# Shaping a nanobody against MutS

A phenylalanine sits beside a histidine in a loop of the target, offering an aromatic ring on a surface rich in acidic side chains. The target is the DNA mismatch repair protein MutS from Spirochaetota, possibly a single domain of it, and the binder is a 124-residue nanobody. Every structure and binding effect here comes from computation rather than measurement.

Target sequence: MRFSSSGRVRVDEPGVFRIEPGEELDLHHFSPRDAKNLVVDFIDDARAKGLARVRIVHGRGRSVLKSITLAALAAHPAVLSFHDDKANWGATIVHINIDK

Starting nanobody: QVQLVESGGGLVQAGGSLTLSCVASGRTSGLSVMGWFRQAPGKEREFVAAIYLRVGVTNYADSVKGRFTISRDDAKNTVYLQMNSLKPEETAVYYCAAIGFGSRFNDPESYDYWGQGTQVTVSS

Structure prediction before any mutation:
């Protein structure tokens, strides 16, 4: 479990974090060419608003959207870690450094 | 809070054009998405177009692609909907809406702020 300077963390079960519907970005409706900019903007906005944990929906397997998403997350300075969503294998859970 | 005010609605002939405006006021700097929805008599409110304000990425309902364009003027806190080649079935009240945080642009329940709507009537 990670705590942010905002002091709020929700934990439903060990290793599982609840993500509210408004705390996710769904890339299925967009061109892959827009995906990087959408991901970067979403993480920056989440950080500015004190959200330490978000979900990005990109699709399972060898999707172009997943590849672009993971590359953008690996390069983003505010991203602490990311991993597959156990509840939705077409999504990634992202942990964000919200200390400023 | 954020207030949204639509303008530009009216009566237009089929095949004609109309531009809607939505002016946002209040604490607008935190908004992530602005969009347009419409509701025809006897129908549910449906998504028309949205723009991600910071990056300029847009999305459109399939029924309006190629005919409608959403754009923004950040200096005026205004979003526009240019509607070309209008059809009688596009007669509806058009609503401007905004999301404070989030990305579900086509789900009306994701929108935190709504305007009062502007009537568009397309005559045959």

Numbering runs sequentially along each chain, not by an antibody scheme. At the start, the nanobody's CDR2 loop meets the target's Phe30 and a helix carrying Leu38, Asp41 and Asp45. CDR3 reaches that helix, a nearby strand and the target's His29 and Phe30. Each design changes the baseline, the best nanobody so far.

## Arginines and acidic partners

What happens with Tyr52Phe and Arg54Ile together in CDR2? The design ranks far worse. In the baseline, Tyr52 rests against the target's Phe30 and Leu38, while Arg54 forms salt bridges with its Asp41 and Asp45. The variant lacks a hydroxyl and a positive charge and cannot be placed reliably on the target. Either loss could be responsible.

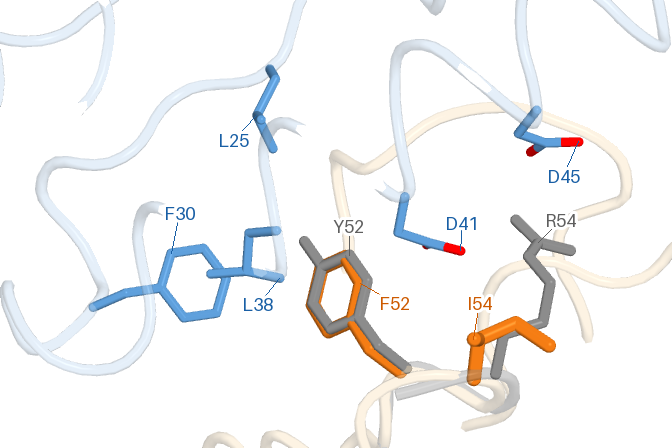
Arg54Ile and Tyr52Phe, with old side chains in gray, new ones in orange and the target's Leu25, Phe30, Leu38, Asp41 and Asp45 in blue. Here and below, any dashes link polar atoms that lie close in one sampled model; the description keeps to bonds found in a majority of the models.

How do Gly102Ser and Arg104Ser fare in CDR3? They are predicted to stabilize the complex, and this design becomes the baseline. Gly102 only grazed the target's Gly22, and Arg104 formed a salt bridge with its Glu24. Neither serine holds a lasting contact, but the nanobody shifts. Its Asn59 now leans on the target's Phe30, and its Phe101 on the target's Leu25 and Asp41.

The target's Lys49 loses a hydrogen bond to the binder's Gly30 backbone, but also no longer sits near the like-charged binder Arg54. Better packing and less repulsion may explain the gain, though neither change can claim it alone.

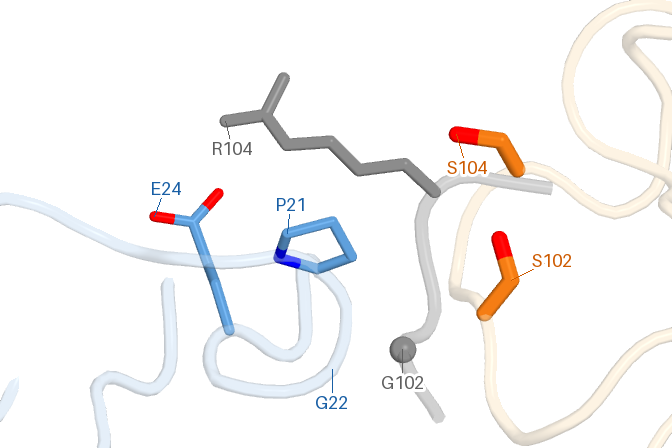
Arg104Ser and Gly102Ser near the target's Pro21, Gly22 and Glu24.

## Along the target helix

What about Ser32Thr in CDR1 with Val55Pro in CDR2? This is a far poorer predicted binder. Ser32 only brushed the target's Asp41, whereas Val55 lay against its Asn37 and Asp41. No dependable pose emerges for the variant. Proline restricts the backbone and may distort CDR2, but its effect cannot be separated from the threonine's.

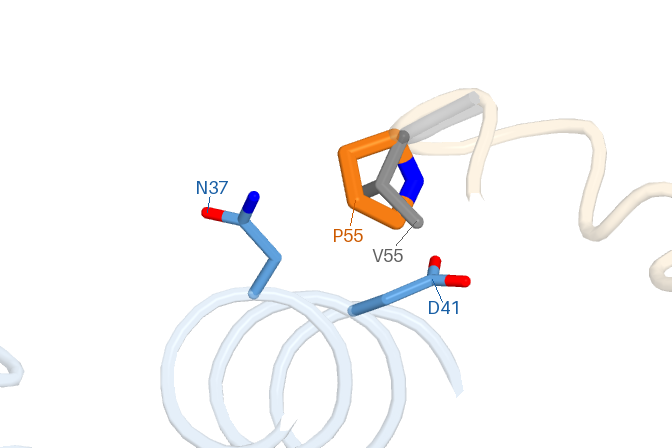
Val55Pro laid onto the earlier pose, with the target's Asn37 and Asp41.

How does Ser32Arg do alongside Asn59Phe in CDR2? The pair ranks far worse. Ser32 had little contact to lose, while Asn59 touched the target's Phe30. An arginine near acids and a ring near a ring sound compatible, yet no convincing complex results. The added bulk at either position may not fit.

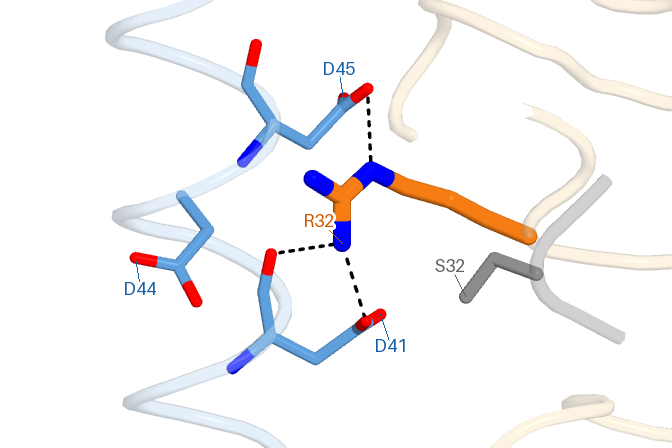
Ser32Arg beside the target's Asp41, Asp44 and Asp45.

What does Gly100Leu do in CDR3? It is predicted to destabilize the complex. Neither residue keeps steady contact with the target here, but the pose moves. The binder's Phe101 trades the target's Leu25 and Asp41 for Lys49, and binder Ser102 gains target Phe42. Binder Ser103 loses its hydrogen bond to the target's Asp26 backbone. The cost seems indirect, arising from how this version of the loop settles.

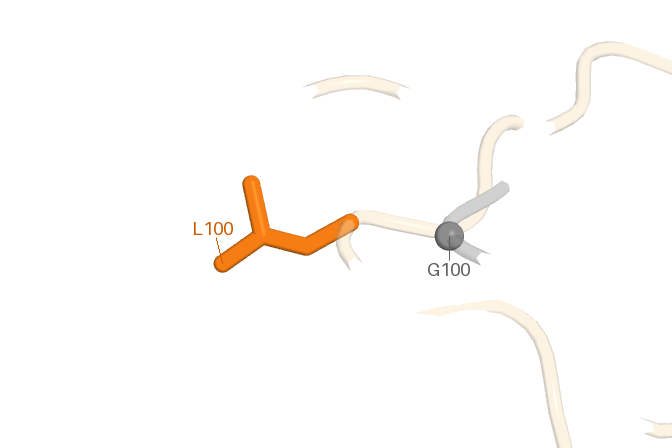
Gly100Leu, with no target residue close enough to draw.

And Val55Ile in CDR2? The design ranks worse. Isoleucine keeps valine's contacts with the target's Asn37 and Asp41, and its longer side chain also reaches Leu38. Meanwhile, the binder's Val57 loses its own contact with that leucine, so the extra carbon may simply displace a neighbour.

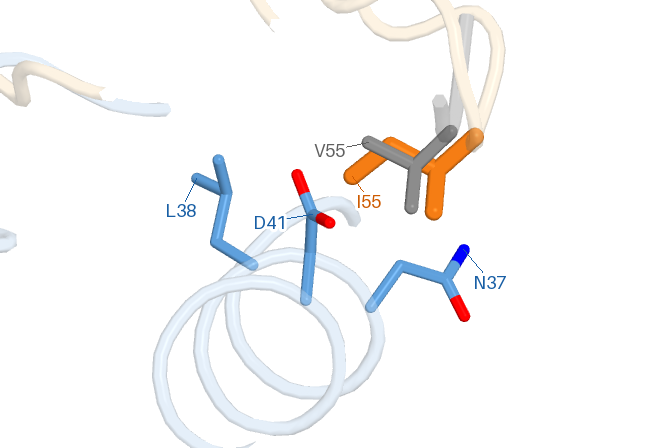
Val55Ile among the target's Asn37, Leu38 and Asp41.

## Aromatic rings and their neighbours

What follows from Phe101Val and Phe105Ser in CDR3? The predicted complex is strongly destabilized. Phe101 covered the target's Leu25, Asp41, Phe42 and Asp45, and Phe105 lay against its His29 and Phe30. With the smaller side chains, the nanobody finds no reliable placement. Lost aromatic surface is a likely cause, though each ring's share is unknown.

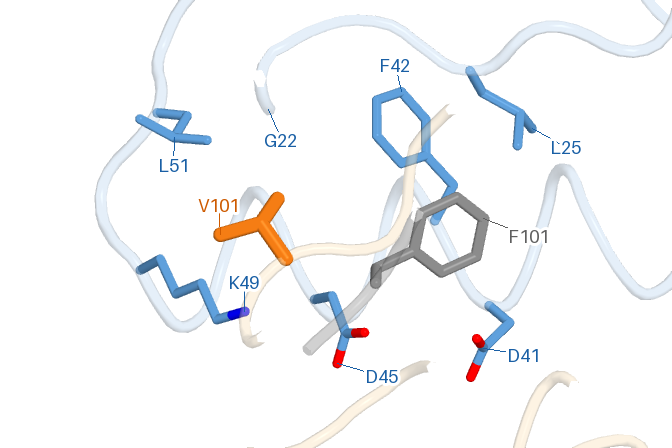
Phe101Val with the target's Leu25, Asp41, Phe42, Asp45 and their neighbours.

How does Val55Ile fare when paired with Ser103Glu in CDR3? This design ranks far worse. Val55 touched the target helix, and Ser103 hydrogen-bonded to the target's Asp26 backbone. The new contacts are too uncertain to read. Since Val55Ile alone costs less, glutamate probably adds harm, perhaps by putting a longer, negative side chain near the target's Glu24 and Asp26.

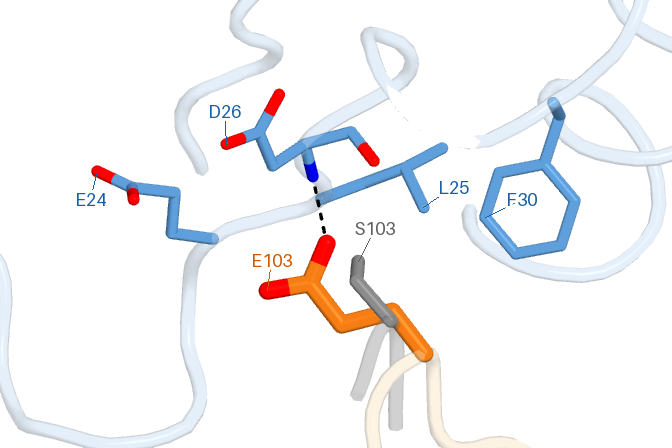
Ser103Glu near the target's Glu24, Leu25, Asp26 and Phe30.

What is the effect of Tyr52Asp in CDR2? It gives a much poorer predicted binder. The tyrosine's packing against the target's Phe30 and Leu38 gives way to an unresolved pose. A short, charged side chain is plausibly a poor partner for those hydrophobic residues.

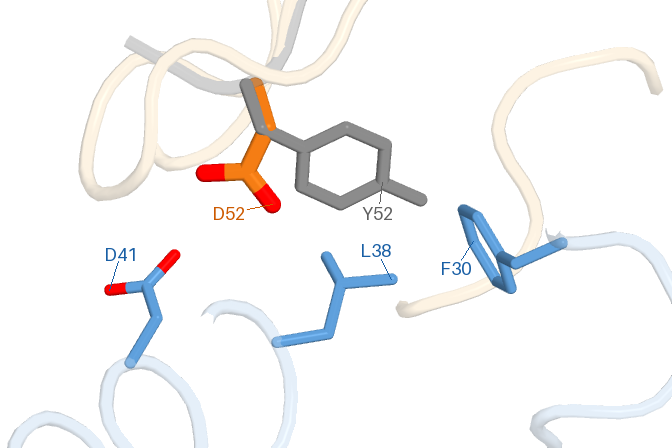
Tyr52Asp laid onto the earlier pose, with the target's Phe30, Leu38 and Asp41.

What about Tyr52Asn at the same spot? It also ranks far worse. Again, no trustworthy pose replaces the contacts with the target's Phe30 and Leu38. Asparagine is neutral and about the size of aspartate, so charge alone cannot explain the two results. Losing the large tyrosine side chain fits both.

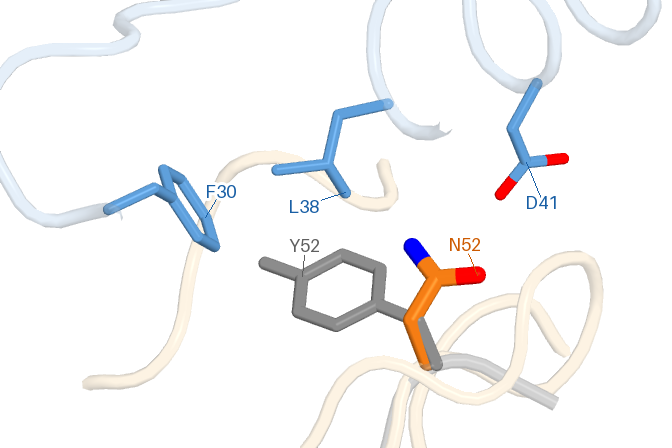
Tyr52Asn laid onto the earlier pose, with the target's Phe30, Leu38 and Asp41.

## CDR1 and the start of CDR3

How does Ile99Lys, early in CDR3, affect the design? It ranks better and is carried into the baseline. Neither isoleucine nor lysine makes a persistent target contact, so the contacts do not explain the gain. Added positive charge may suit this acidic site, or the loop's preferred shape may change.

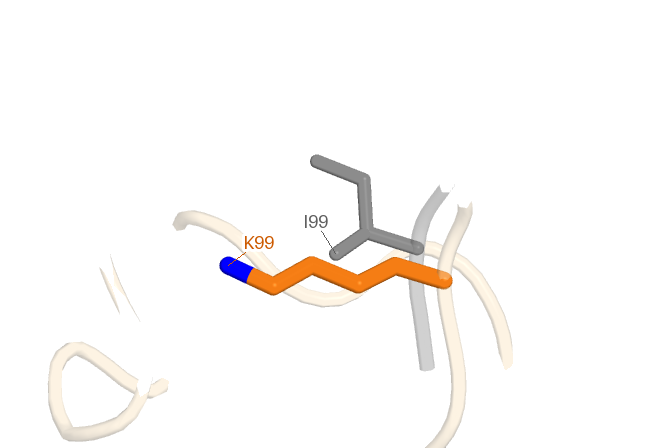
Ile99Lys, with no target residue near enough to show.

What do Ser32His and Gly100Leu do together? They are predicted to stabilize the complex, and both enter the baseline. Where Ser32 skimmed the target's Asp45, histidine presses against it and forms a hydrogen bond. Gly100 had no regular partner, but the Leu100 backbone hydrogen-bonds to the target's Lys49.

The pose also shifts. Binder Phe101 leaves the target's Leu25 and Asp41 for Ala46 and Lys49, binder Asn59 bonds to the target's His29 backbone, and binder Arg54 loses its salt bridge to target Asp45. This design alone cannot show which change helps.

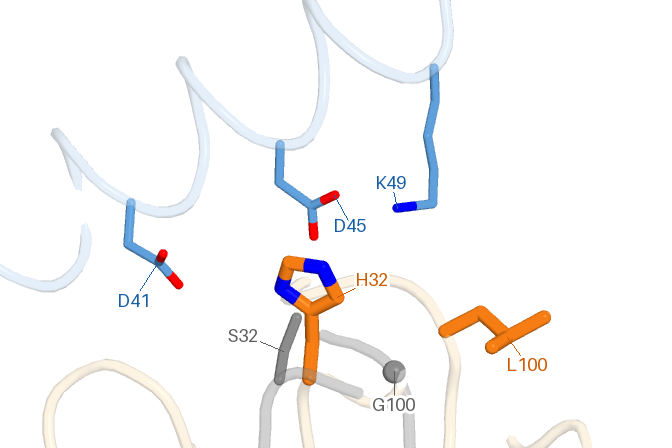
Ser32His and Gly100Leu with the target's Asp41, Asp45 and Lys49.

## Around the target's Gly22

How do Phe101Glu and Ser103Tyr fare in CDR3? The result is a far poorer predicted binder. Phe101 nestled among the target's Phe42, Asp45, Ala46, Lys49 and Leu51, and Ser103 hydrogen-bonded to its Gly22 backbone. The variant has no well-defined pose. A charge in a partly hydrophobic patch and a ring in a serine's place could each be disruptive.

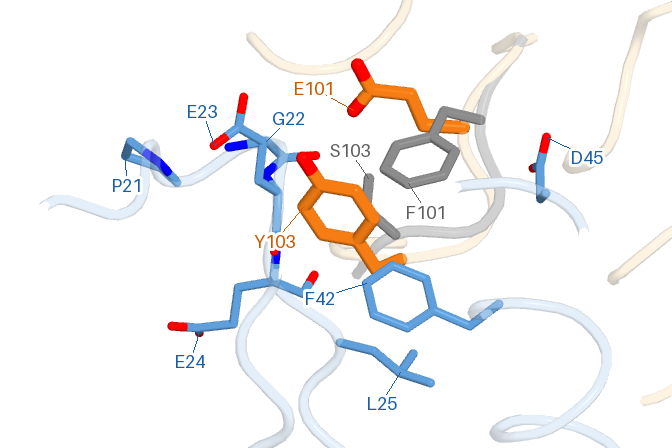
Phe101Glu and Ser103Tyr laid onto the earlier pose, with the target's Pro21 through Leu25, Phe42 and Asp45.

What if Tyr52Val is combined with Ser103Phe? The design ranks far below the baseline. Tyr52 spanned the target's Leu25, Phe30 and Leu38, while Ser103 bonded to its Gly22 backbone. Neither replacement can be positioned with confidence. Valine offers less surface and phenylalanine lacks serine's hydroxyl, so both are suspects.

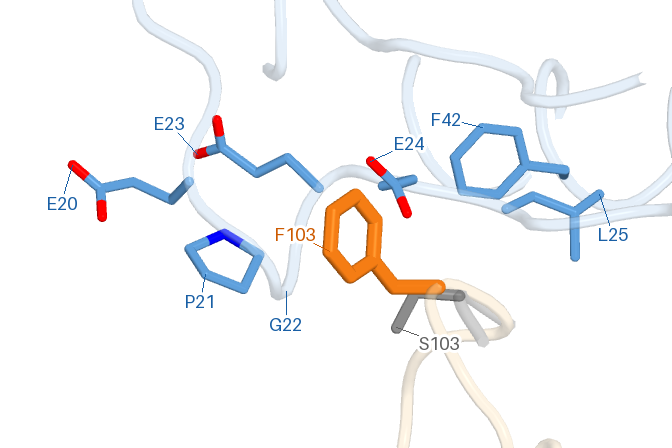
Ser103Phe laid onto the earlier pose, with the target's Glu20 through Leu25 and Phe42.

## The helix from Asn37 to Asp45

What does Val55Ile do on this baseline? The ranking is essentially unchanged, and valine stays. Isoleucine again adds the target's Leu38 to contacts with its Asn37 and Asp41, this time at no loss to the binder's Val57. That may be why the earlier penalty disappears, although the added contact brings no evident benefit.

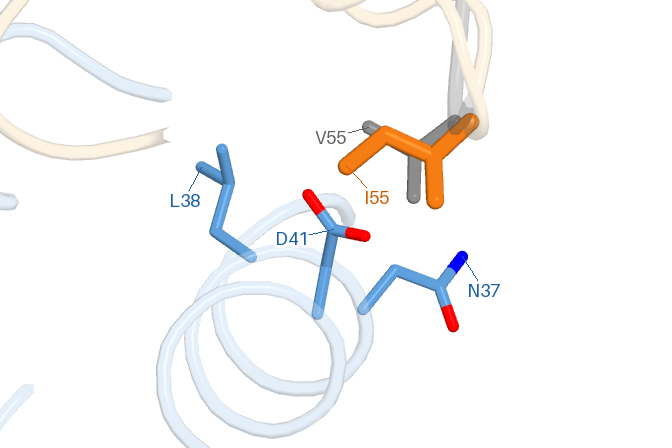
Val55Ile beside the target's Asn37, Leu38 and Asp41.

And His32Ser, which returns CDR1 to its original sequence? It yields a better predicted binder and becomes the baseline. Serine keeps the hydrogen bond to the target's Asp45 without histidine's packing, and the binder's Arg54 regains its salt bridge to that aspartate. The smaller residue may leave room for the arginine.

This also isolates Gly100Leu, now the only difference from the baseline that introduced Lys99. Leucine is favored beside Lys99 although it was disfavored beside Ile99, suggesting that these neighbours act together.

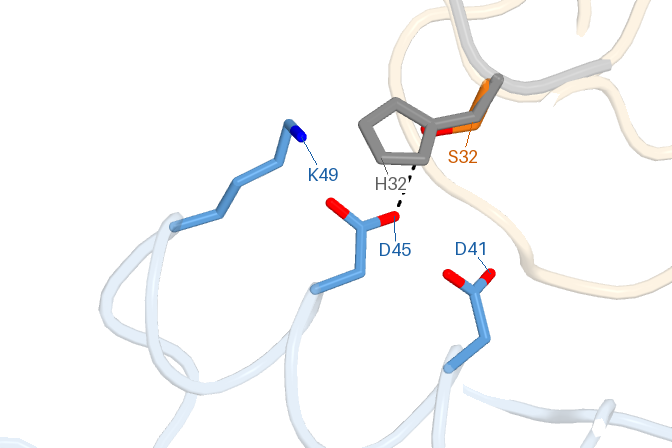
His32Ser with the target's Asp41, Asp45 and Lys49.

## Across CDR3 and CDR2

What does Ser103Tyr do on its own? It is predicted to destabilize the complex sharply. Tyrosine touches the target's Pro21, Gly22 and Glu24 but gives up serine's hydrogen bond to the Gly22 backbone. Although binder Gly30 regains a bond to target Lys49, binder Phe101 loses the target's Phe42, Asp45 and Ala46. The bulky ring appears to pull Phe101 away from the helix.

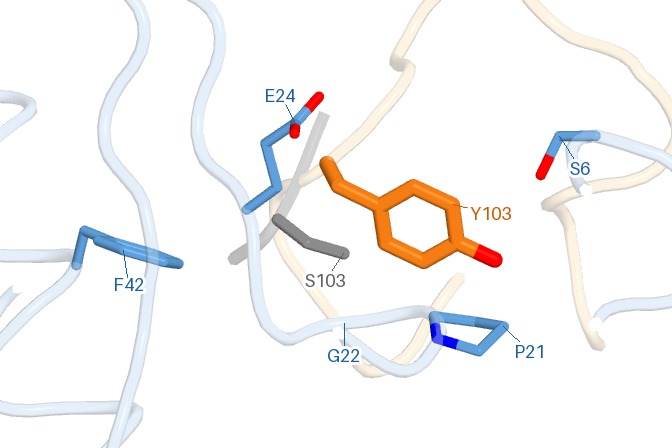
Ser103Tyr near the target's Ser6, Pro21, Gly22, Glu24 and Phe42.

How about Val55Asn in CDR2 with Asn106Ser in CDR3? Together they rank far worse. Val55 sat against the target's Asn37 and Asp41, while Asn106 hardly reached its His29. The variant's placement is uncertain. Making position 55 polar may spoil its packing, but Asn106 could also matter to loop shape.

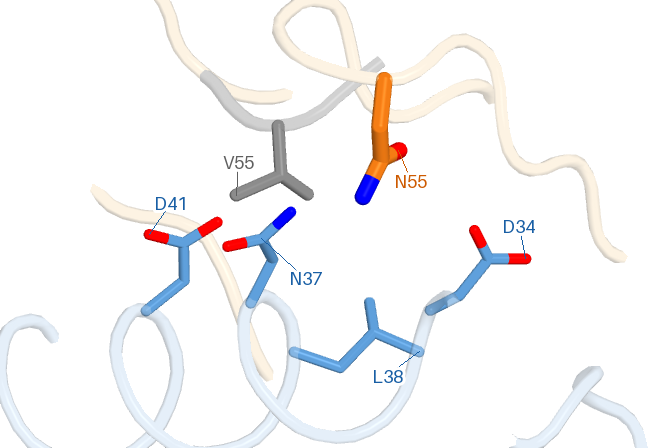
Val55Asn with the target's Asp34, Asn37, Leu38 and Asp41.

What comes of Tyr52His with Ser103Asp? This is a much poorer predicted binder. Histidine keeps the target's Leu38 and hydrogen-bonds to its Asp41, but loses tyrosine's contacts with Leu25 and Phe30. Aspartate, like serine, bonds to the target's Gly22 backbone. Elsewhere, binder Phe101 leaves the target's Phe42 and meets Pro21 and Gly22, while hydrogen bonds from binder Asn59 to target His29 and from the binder's Ser102 backbone to target Asp45 disappear. Either change could drive this rearrangement.

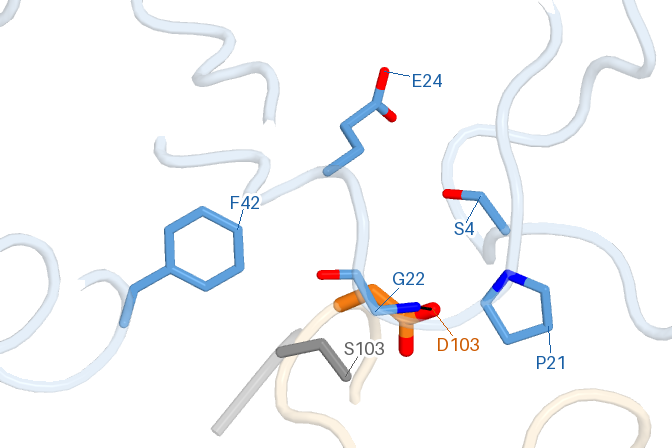
Ser103Asp near the target's Ser4, Pro21, Gly22, Glu24 and Phe42.

## The whole interface

The best design is the one reached with His32Ser. It differs from the start by Ile99Lys, Gly100Leu, Gly102Ser and Arg104Ser, ranks far better, and has a confidently predicted interface.

Final nanobody: QVQLVESGGGLVQAGGSLTLSCVASGRTSGLSVMGWFRQAPGKEREFVAAIYLRVGVTNYADSVKGRFTISRDDAKNTVYLQMNSLKPEETAVYYCAAKLFSSSFNDPESYDYWGQGTQVTVSS

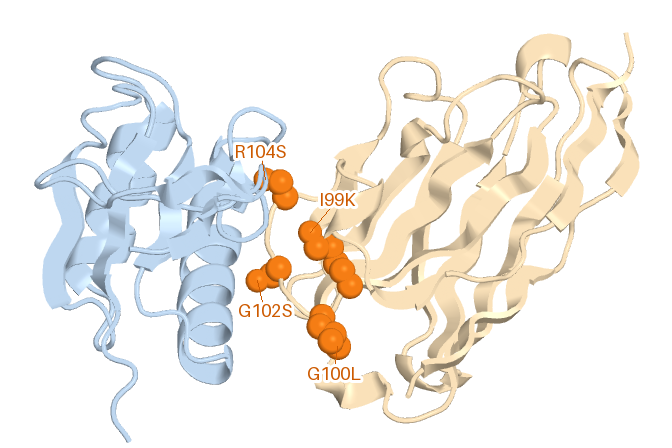
The final complex, with the target in pale blue, the binder in pale orange and side chains that differ from the start as orange spheres.

The predictions favor aromatic side chains over this target's hydrophobic patches. Binder Tyr52 covers the target's Leu25, Phe30 and Leu38, binder Phe101 meets its Phe42, Ala46 and Leu51, and binder Phe105 lies against its His29 and Phe30. The evidence is clearest for Tyr52, since the phenylalanines were only changed in combinations. Along the helix, the binder's Val55 and Val57 supply compact packing, while its positive Arg54 pairs with the target's Asp41 and Asp45.

Around these, the favored design uses small polar residues. Binder Ser32 and Ser102 hydrogen-bond to target Asp45, binder Ser103 to the target's Gly22 backbone, and binder Ser104 to the target's backbone at Glu24 and Asp26. The binder's Lys99 and Leu100 are best kept as a pair.

The predictions argue against short polar residues at binder position 52 and bulk at 103. Less certainly, they disfavor large residues at 32, acids at 101 or 103, and proline or asparagine at 55. An added contact is not expected to help if it dislodges the packing already there.